# Editing a nanobody against an archaeal ribosomal protein domain

The starting design is a 123-residue nanobody modelled against an archaeal ribosomal protein eL8/eL30/eS12/Gadd45 domain-containing protein. All structures and binding outcomes here come from computation rather than measurement.

Target: MPEASQLAKILKDSMKGGKYLLGAKEVVSGMKGSRVILCTKSLPPRLGARVRSEAQRQEVPVVDLKATSSELARMLGRPFRVSVIALRSLGENELKQLQR

Starting design: QVQLVESGGGLAQAGGSLRLSCAASGRTFNDYVYAWFRQPPGKEREFVAAGNWNLGIPYYADSVKGRFTISRDNAKNTVYLQMNSLKPEDTAVYYCAALPADVDGTEKSFSYWGQGTQVTVSS

Backbone model:
């Protein structure tokens, strides 16, 4: 798992151009074609189960972040909690870094 | 379980200023993210600004950055939008909106809305 500053860089770079989904509802409904699902430790178990079930069905890897949803919001410079992110564009090296 | 009432709208000259207020009723002011939206005549409602003071950084639409400031008064359960350097294109009904802070959100997730306050900017 990369350090917080490296994670922030990967997220900001991969989210350019709008190729991402934020929040459990959007991630579950639009997951197809995503490179990875990032789950914060703040994700409630019921929503987490829905996200993981869909990720299994769509064969998308899931990465568990140590960050809370509030920490992720700050990292992204946004006023909204973010408990789940789907990245639709991500390089193979960056994916490997997230999975370590 | 939040009710929102906007005030402070009115007529302004181009280059002028107005301050909008959004009174939030209920016991849970700090449990919400607050935002301002506006609906120009004949156009769809658009995002203006949002604040989550627990996260520390206000967020603005590009069209208002540097001219508008969102702020709060926790003692009065009130959110403000200070609008400076007003332009005729700022003419719109302005809405206060709220989203529970403990759920994931975006600019499209707001579920509590005020009735709106008219701002008219003349040249």
């Amino acid at each position: 798992m990369p350090e917080a500053s490296q994670l922030a860089k990967i997220l900001k770079d991969s989210m350019k151009g709008g190729k991402y989904l934020l929040g459990a509802k959007e991630v579950v409904s639009g997951m197809k074609g995503s490179r990875v699902i990032l789950c914060t430790k703040s994700l409630p178990p019921r929503l987490g189960a829905r996200v993981r079930s869909e990720a299994q069905r769509q064969e998308v890897p899931v990465v568990d972040l140590k960050a809370t949803s509030s920490e992720l919001a700050r990292m992204l410079g946004r006023p909204f909690r973010v408990s789940v992110i789907a990245l639709r564009s991500l390089g193979e090296n960056e994916l490997k870094q997230l999975q370590r | 379980q939040v009710q929102l009432v906007e005030s402070g709208g009115g007529l302004a000259q181009a280059g002028g200023s107005l301050r909008l207020s959004c009174a939030a009723s209920g016991r849970t002011f700090n449990d919400y993210v607050y935002a301002w939206f506006r609906q120009p005549p004949g156009k769809e409602r658009e995002f203006v600004a949002a604040g989550n003071w627990n996260l520390g950084i206000p967020y603005y639409a590009d069209s208002v950055k540097g001219r508008f400031t969102i702020s709060r008064d926790n003692a009065k359960n009130t959110v403000y939008l200070q609008m400076n350097s007003l332009k005729p294109e700022d003419t719109a009904v302005y809405y206060c909106a709220a989203l529970p802070a403990d759920v994931d959100g975006t600019e499209k997730s707001f579920s509590y809305w005020g009735q709106g306050t008219q701002v008219t900017v003349s040249s």

Numbering is sequential along each chain, not by an antibody scheme. Target residues are labelled as such; all others are the binder's.

The nanobody sits around a target loop. In CDR2, A50, N52, L55 and Y59 surround target P79. V33 of CDR1 joins L99, E107 and F110 of CDR3 against target F80, while D102, D104 and G105 supply hydrogen bonds along target R81 to S83.

Each trial edits the template, meaning the best design so far.

## Trial 1: N52Y and D104S

N52 hydrogen-bonds to the backbone of target P79, and D104 to target S83. Do these edits improve, impair or maintain binding?

Prediction: They likely impair it greatly. No reliable pose emerges. Tyrosine may crowd the loop, and serine may fall short of aspartate's partners.

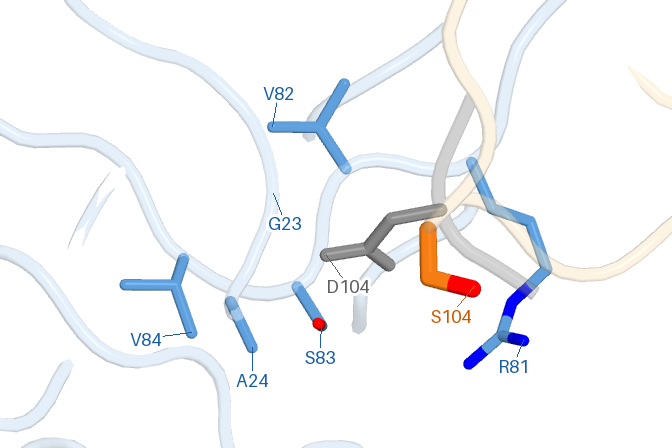
D104S laid onto the template's pose near target V82 and S83, with the old side chain gray, the new orange and target residues blue. Here and below, any dashes link polar atoms that lie close in one sampled model; the discussion ignores those that don't recur across predictions.

## Trial 2: V33Y and L99F

V33 and L99 both rest against target F80. Should you expect these edits to leave binding intact or change it?

Prediction: Change it, much for the worse. The binder's placement becomes uncertain. Two added rings may overfill the space around target F80.

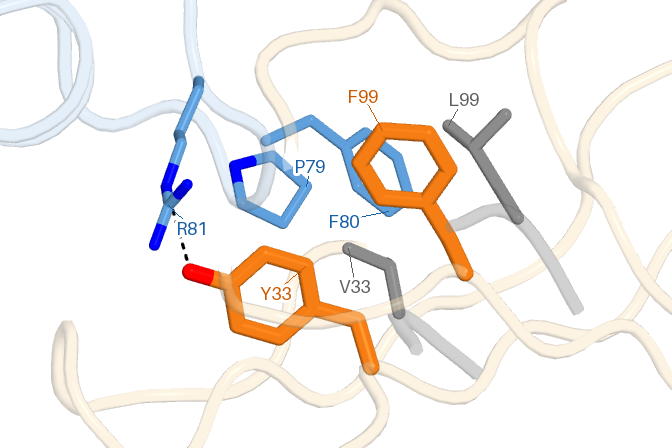
V33Y and L99F with target P79, F80 and R81.

## Trial 3: D104L and F110V

D104 hydrogen-bonds to target S83, and F110 meets target F80. Is this variant likely to gain or lose affinity?

Prediction: Likely to lose a great deal. No dependable pose is found. Leucine's side chain cannot hydrogen-bond and valine offers less surface, so either could contribute.

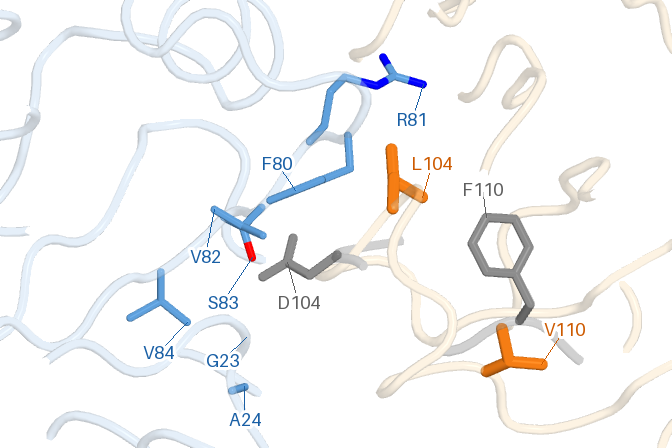
D104L and F110V with target F80, V82 and S83.

## Trial 4: N52D and V103E

N52 bonds to the backbone of target P79, while V103 grazes target R81. Which binds more tightly, variant or template?

Prediction: The template does. The variant has no clear pose. Aspartate lacks asparagine's hydrogen-bond donor, which the target backbone may need.

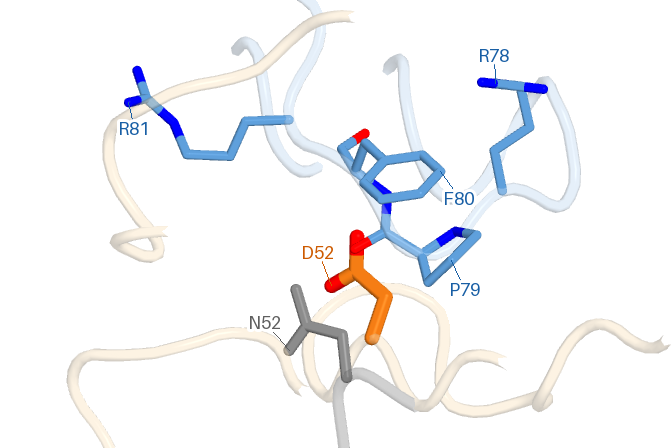
N52D laid onto the template's pose beside target R78 to R81.

## Trial 5: N54I, Y59G and E107L

N54 brushes target R74, Y59 lies against target P79, and E107 forms a salt bridge with target R78. Say all three change: gain, loss or no real change in binding?

Prediction: A large loss. The pose is unresolved. Removing both a packing ring and a paired charge plausibly costs too much.

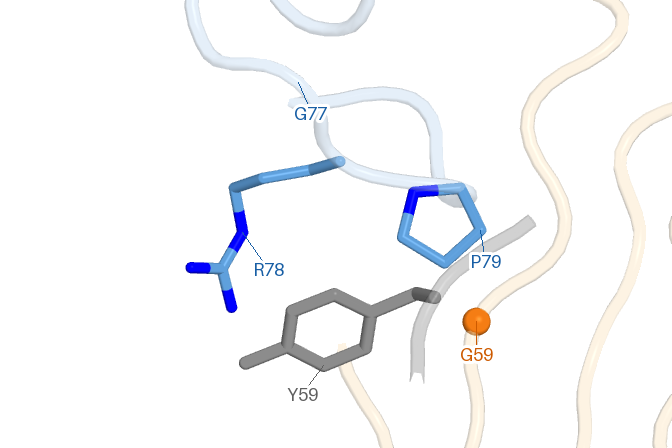
Y59G with target G77, R78 and P79.

## Trial 6: D102T, D104E and T106R

D102 hydrogen-bonds to target R81, D104 bonds to target S83, and T106 contacts target L22. Is binding improved, impaired or maintained?

Prediction: Likely much impaired. No convincing complex forms. Losing an acid and adding arginine may suit this arginine-rich surface poorly.

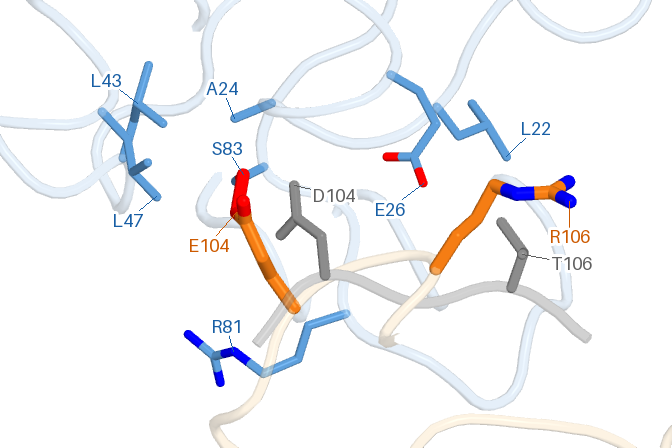
D104E and T106R with target L22, E26, R81 and S83.

## Trial 7: V33R and G105Y

V33 touches target F80, and G105 shares a backbone hydrogen bond with target R81. Will binding stay intact or change?

Prediction: Change, sharply for the worse. The binder cannot be placed reliably. Both new side chains may be too bulky here.

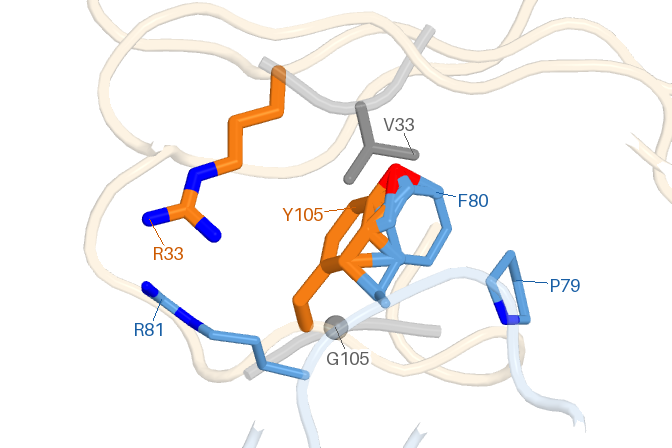
G105Y and V33R with target P79, F80 and R81.

## Trial 8: D102H, G105A and E107N

D102 and G105 bond to target R81, and E107 pairs with target R78. Does affinity rise or fall?

Prediction: It likely falls. No trustworthy pose remains. Removing two acids may weaken attraction to the target's arginines.

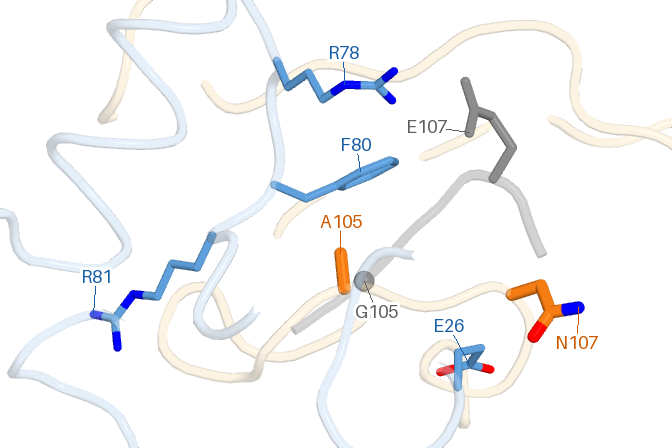
G105A and E107N with target R78, F80 and R81.

## Trial 9: P58L and A101S

P58 has no consistent target contact, and A101 skims target R81. Which binds more tightly, variant or template?

Prediction: The variant, by a wide margin, and it becomes the template. S101 gains a backbone hydrogen bond with target R81, and I57 settles against target P79. L58 makes no lasting contact, but replacing the rigid proline may let neighbouring I57 fit better.

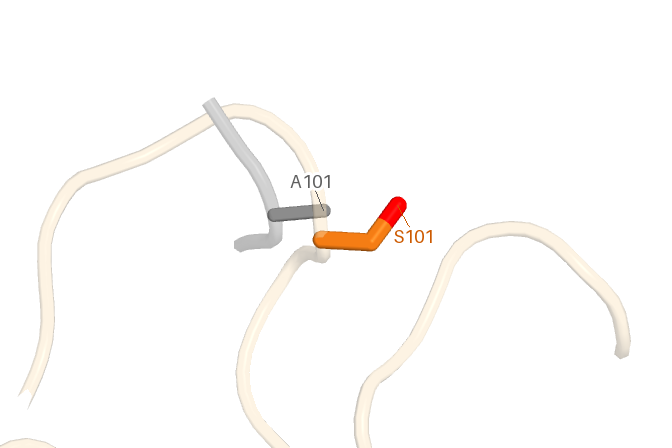
A101S, with no target residue near enough to draw.

## Trial 10: S101A and K108N

S101 has its backbone bond with target R81, while K108 makes no regular contact. With both edited, is there a gain, a loss or no real change?

Prediction: No real change, so the template keeps S101 and K108. A101 again only skims target R81. This suggests P58L drives the previous gain, although K108N could be masking a cost.

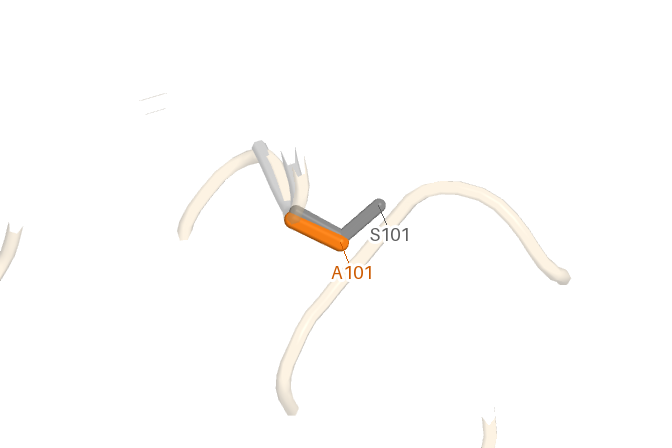
S101A, with no target residue within drawing range.

## Trial 11: L55R and T106D

L55 leans on target S70, and T106 lightly touches target L22, R78 and F80. Do the edits improve, impair or maintain binding?

Prediction: They likely impair it severely. The pose becomes doubtful. Either new charge may be hard to accommodate where a neutral side chain fits.

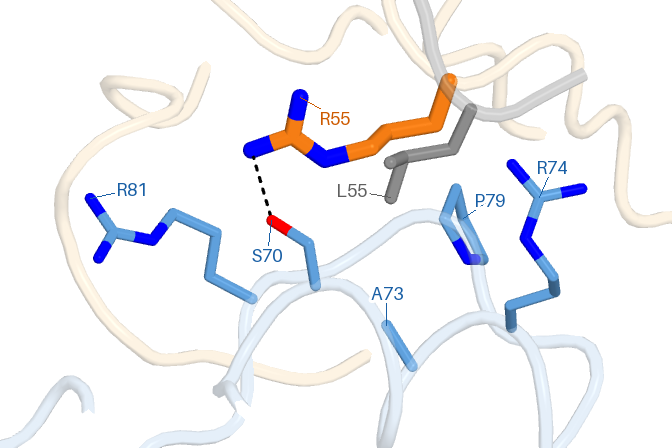
L55R with target S70, R74 and R81.

## Trial 12: T28S, N54S and T106E

T28 has no lasting contact, N54 grazes target R74, and T106 brushes target L22, R78 and F80. Should you expect binding to hold or change?

Prediction: Change, much for the worse. I57 gains contact with target G77, but E106 lies near the like-charged target E26, and E107 loses its salt bridge to target R78. Poorer charge pairing may contribute.

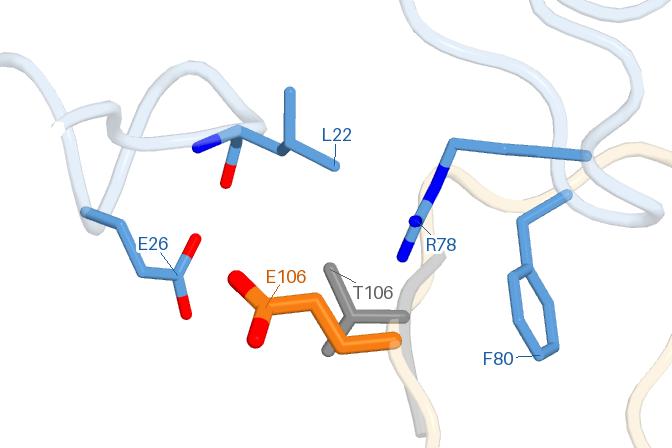
T106E with target L22, E26, R78 and F80.

## Trial 13: D104S and F110V

D104 lies along target R81 to S83, bonding to the last, and F110 contacts target F80. Is affinity likely gained or lost?

Prediction: Likely lost, heavily. No firm pose appears. Every variant replacing D104 so far fares badly, hinting that its hydrogen bonds matter, though none changes it alone.

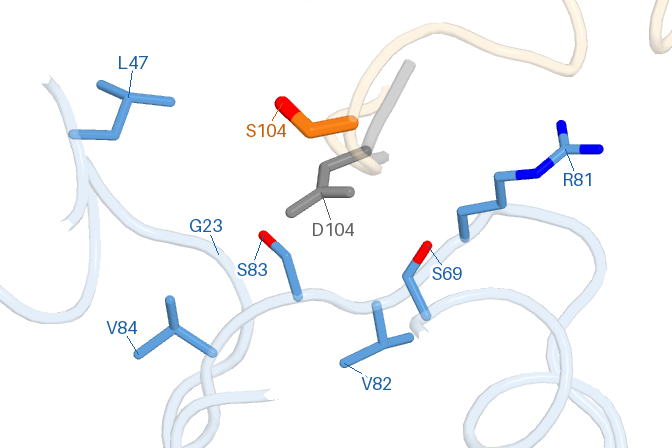
D104S with target G23 and R81 to V84.

## Trial 14: N30S, N54S and T106E

N30 makes no persistent contact. N54 just reaches target R74, as T106 does target L22, R78 and F80. Does the variant or the template bind more tightly?

Prediction: The template, by far. S54 grazes target R74 and R81, and E106 keeps threonine's light contacts. E107 again loses its salt bridge, a possible cause that cannot be pinned on one edit.

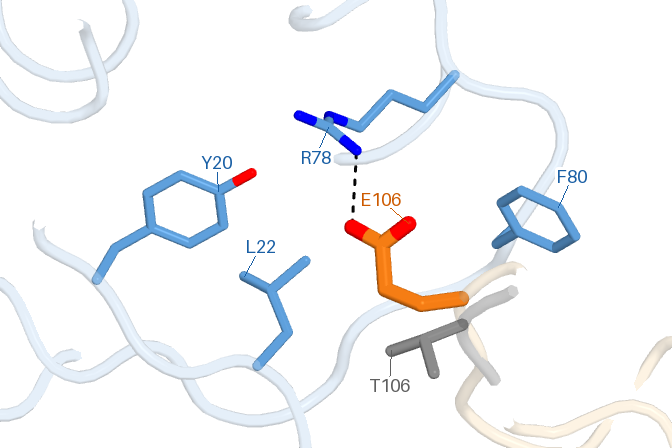
T106E with target Y20, L22, R78 and F80.

## Trial 15: T28S, T106E and F110N

T28 lacks a regular partner, T106 skims target L22, R78 and F80, and F110 rests on target F80. Say all three change: gain, loss or no real change?

Prediction: A gain, and this variant becomes the template. E106 now lies against target P44, V33 against target P79 and F80, and L55 against target R81. N110 has no stable contact. D104 loses its contact with target V82 and one bond to target S83, and G105 its bond to target R81.

The binder appears to reseat itself, perhaps because the F110 ring is gone. That could give E106 a better setting than in trials 12 and 14, though both of those also carry N54S.

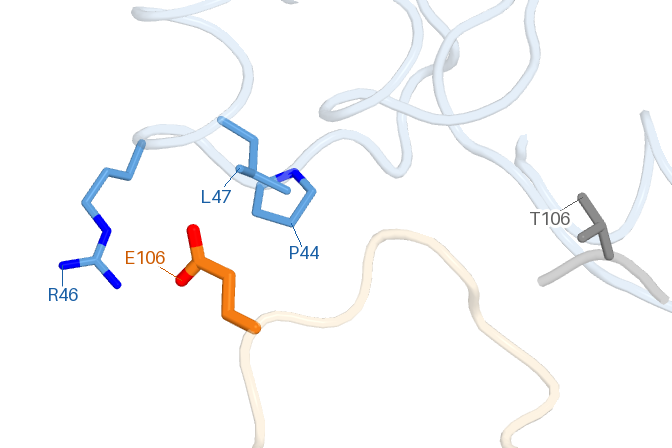
T106E near target P44, R46 and L47, with the old binder laid onto the new pose.

## Trial 16: L55R, S101A and E106D

L55 contacts target S70, R74 and R81, S101 shares a backbone bond with target R81, and E106 meets target P44. Is binding improved, impaired or maintained?

Prediction: Likely greatly impaired. No credible pose results. The target's arginines may repel R55, and aspartate may be too short to reach target P44.

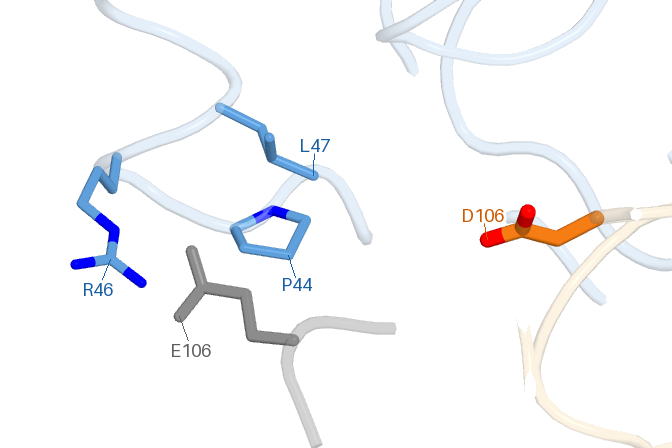
E106D laid onto the template's pose near target P44, R46 and L47.

## The final design and what the target wants

The best design comes from trial 15: QVQLVESGGGLAQAGGSLRLSCAASGRSFNDYVYAWFRQPPGKEREFVAAGNWNLGILYYADSVKGRFTISRDNAKNTVYLQMNSLKPEDTAVYYCAALPSDVDGEEKSNSYWGQGTQVTVSS

It carries T28S, P58L, A101S, T106E and F110N. It is predicted to bind far better than the starting design, with moderate confidence in the modelled interface.

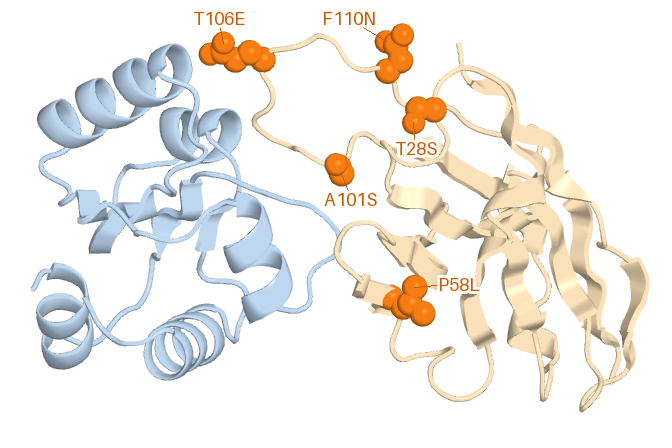
The final complex, with the target pale blue, the binder pale orange and side chains that differ from the start as orange spheres.

The predictions favor a close fit around target P79, built from A50, I57, Y59 and a hydrogen-bonding amide at N52. Beside target F80 they favor modest aliphatic side chains, V33 and L99. Leucine suits position 55, against target S70, R74 and R81, and probably helps indirectly at 58.

In CDR3, they favor backbone bonds from positions 101 and 103 to target R81, an acid at 102 to pair with that arginine, and aspartate at 104 to bond with the backbone of target A24, S83 and V84. E106 and N110 are favored only together, in the shifted arrangement.

The predictions disfavor variants with arginine at 33, 55 or 106, added rings at 33, 52, 99 or 105, or any tested replacement of D104. Because every trial combines edits, these single-position preferences remain inferences.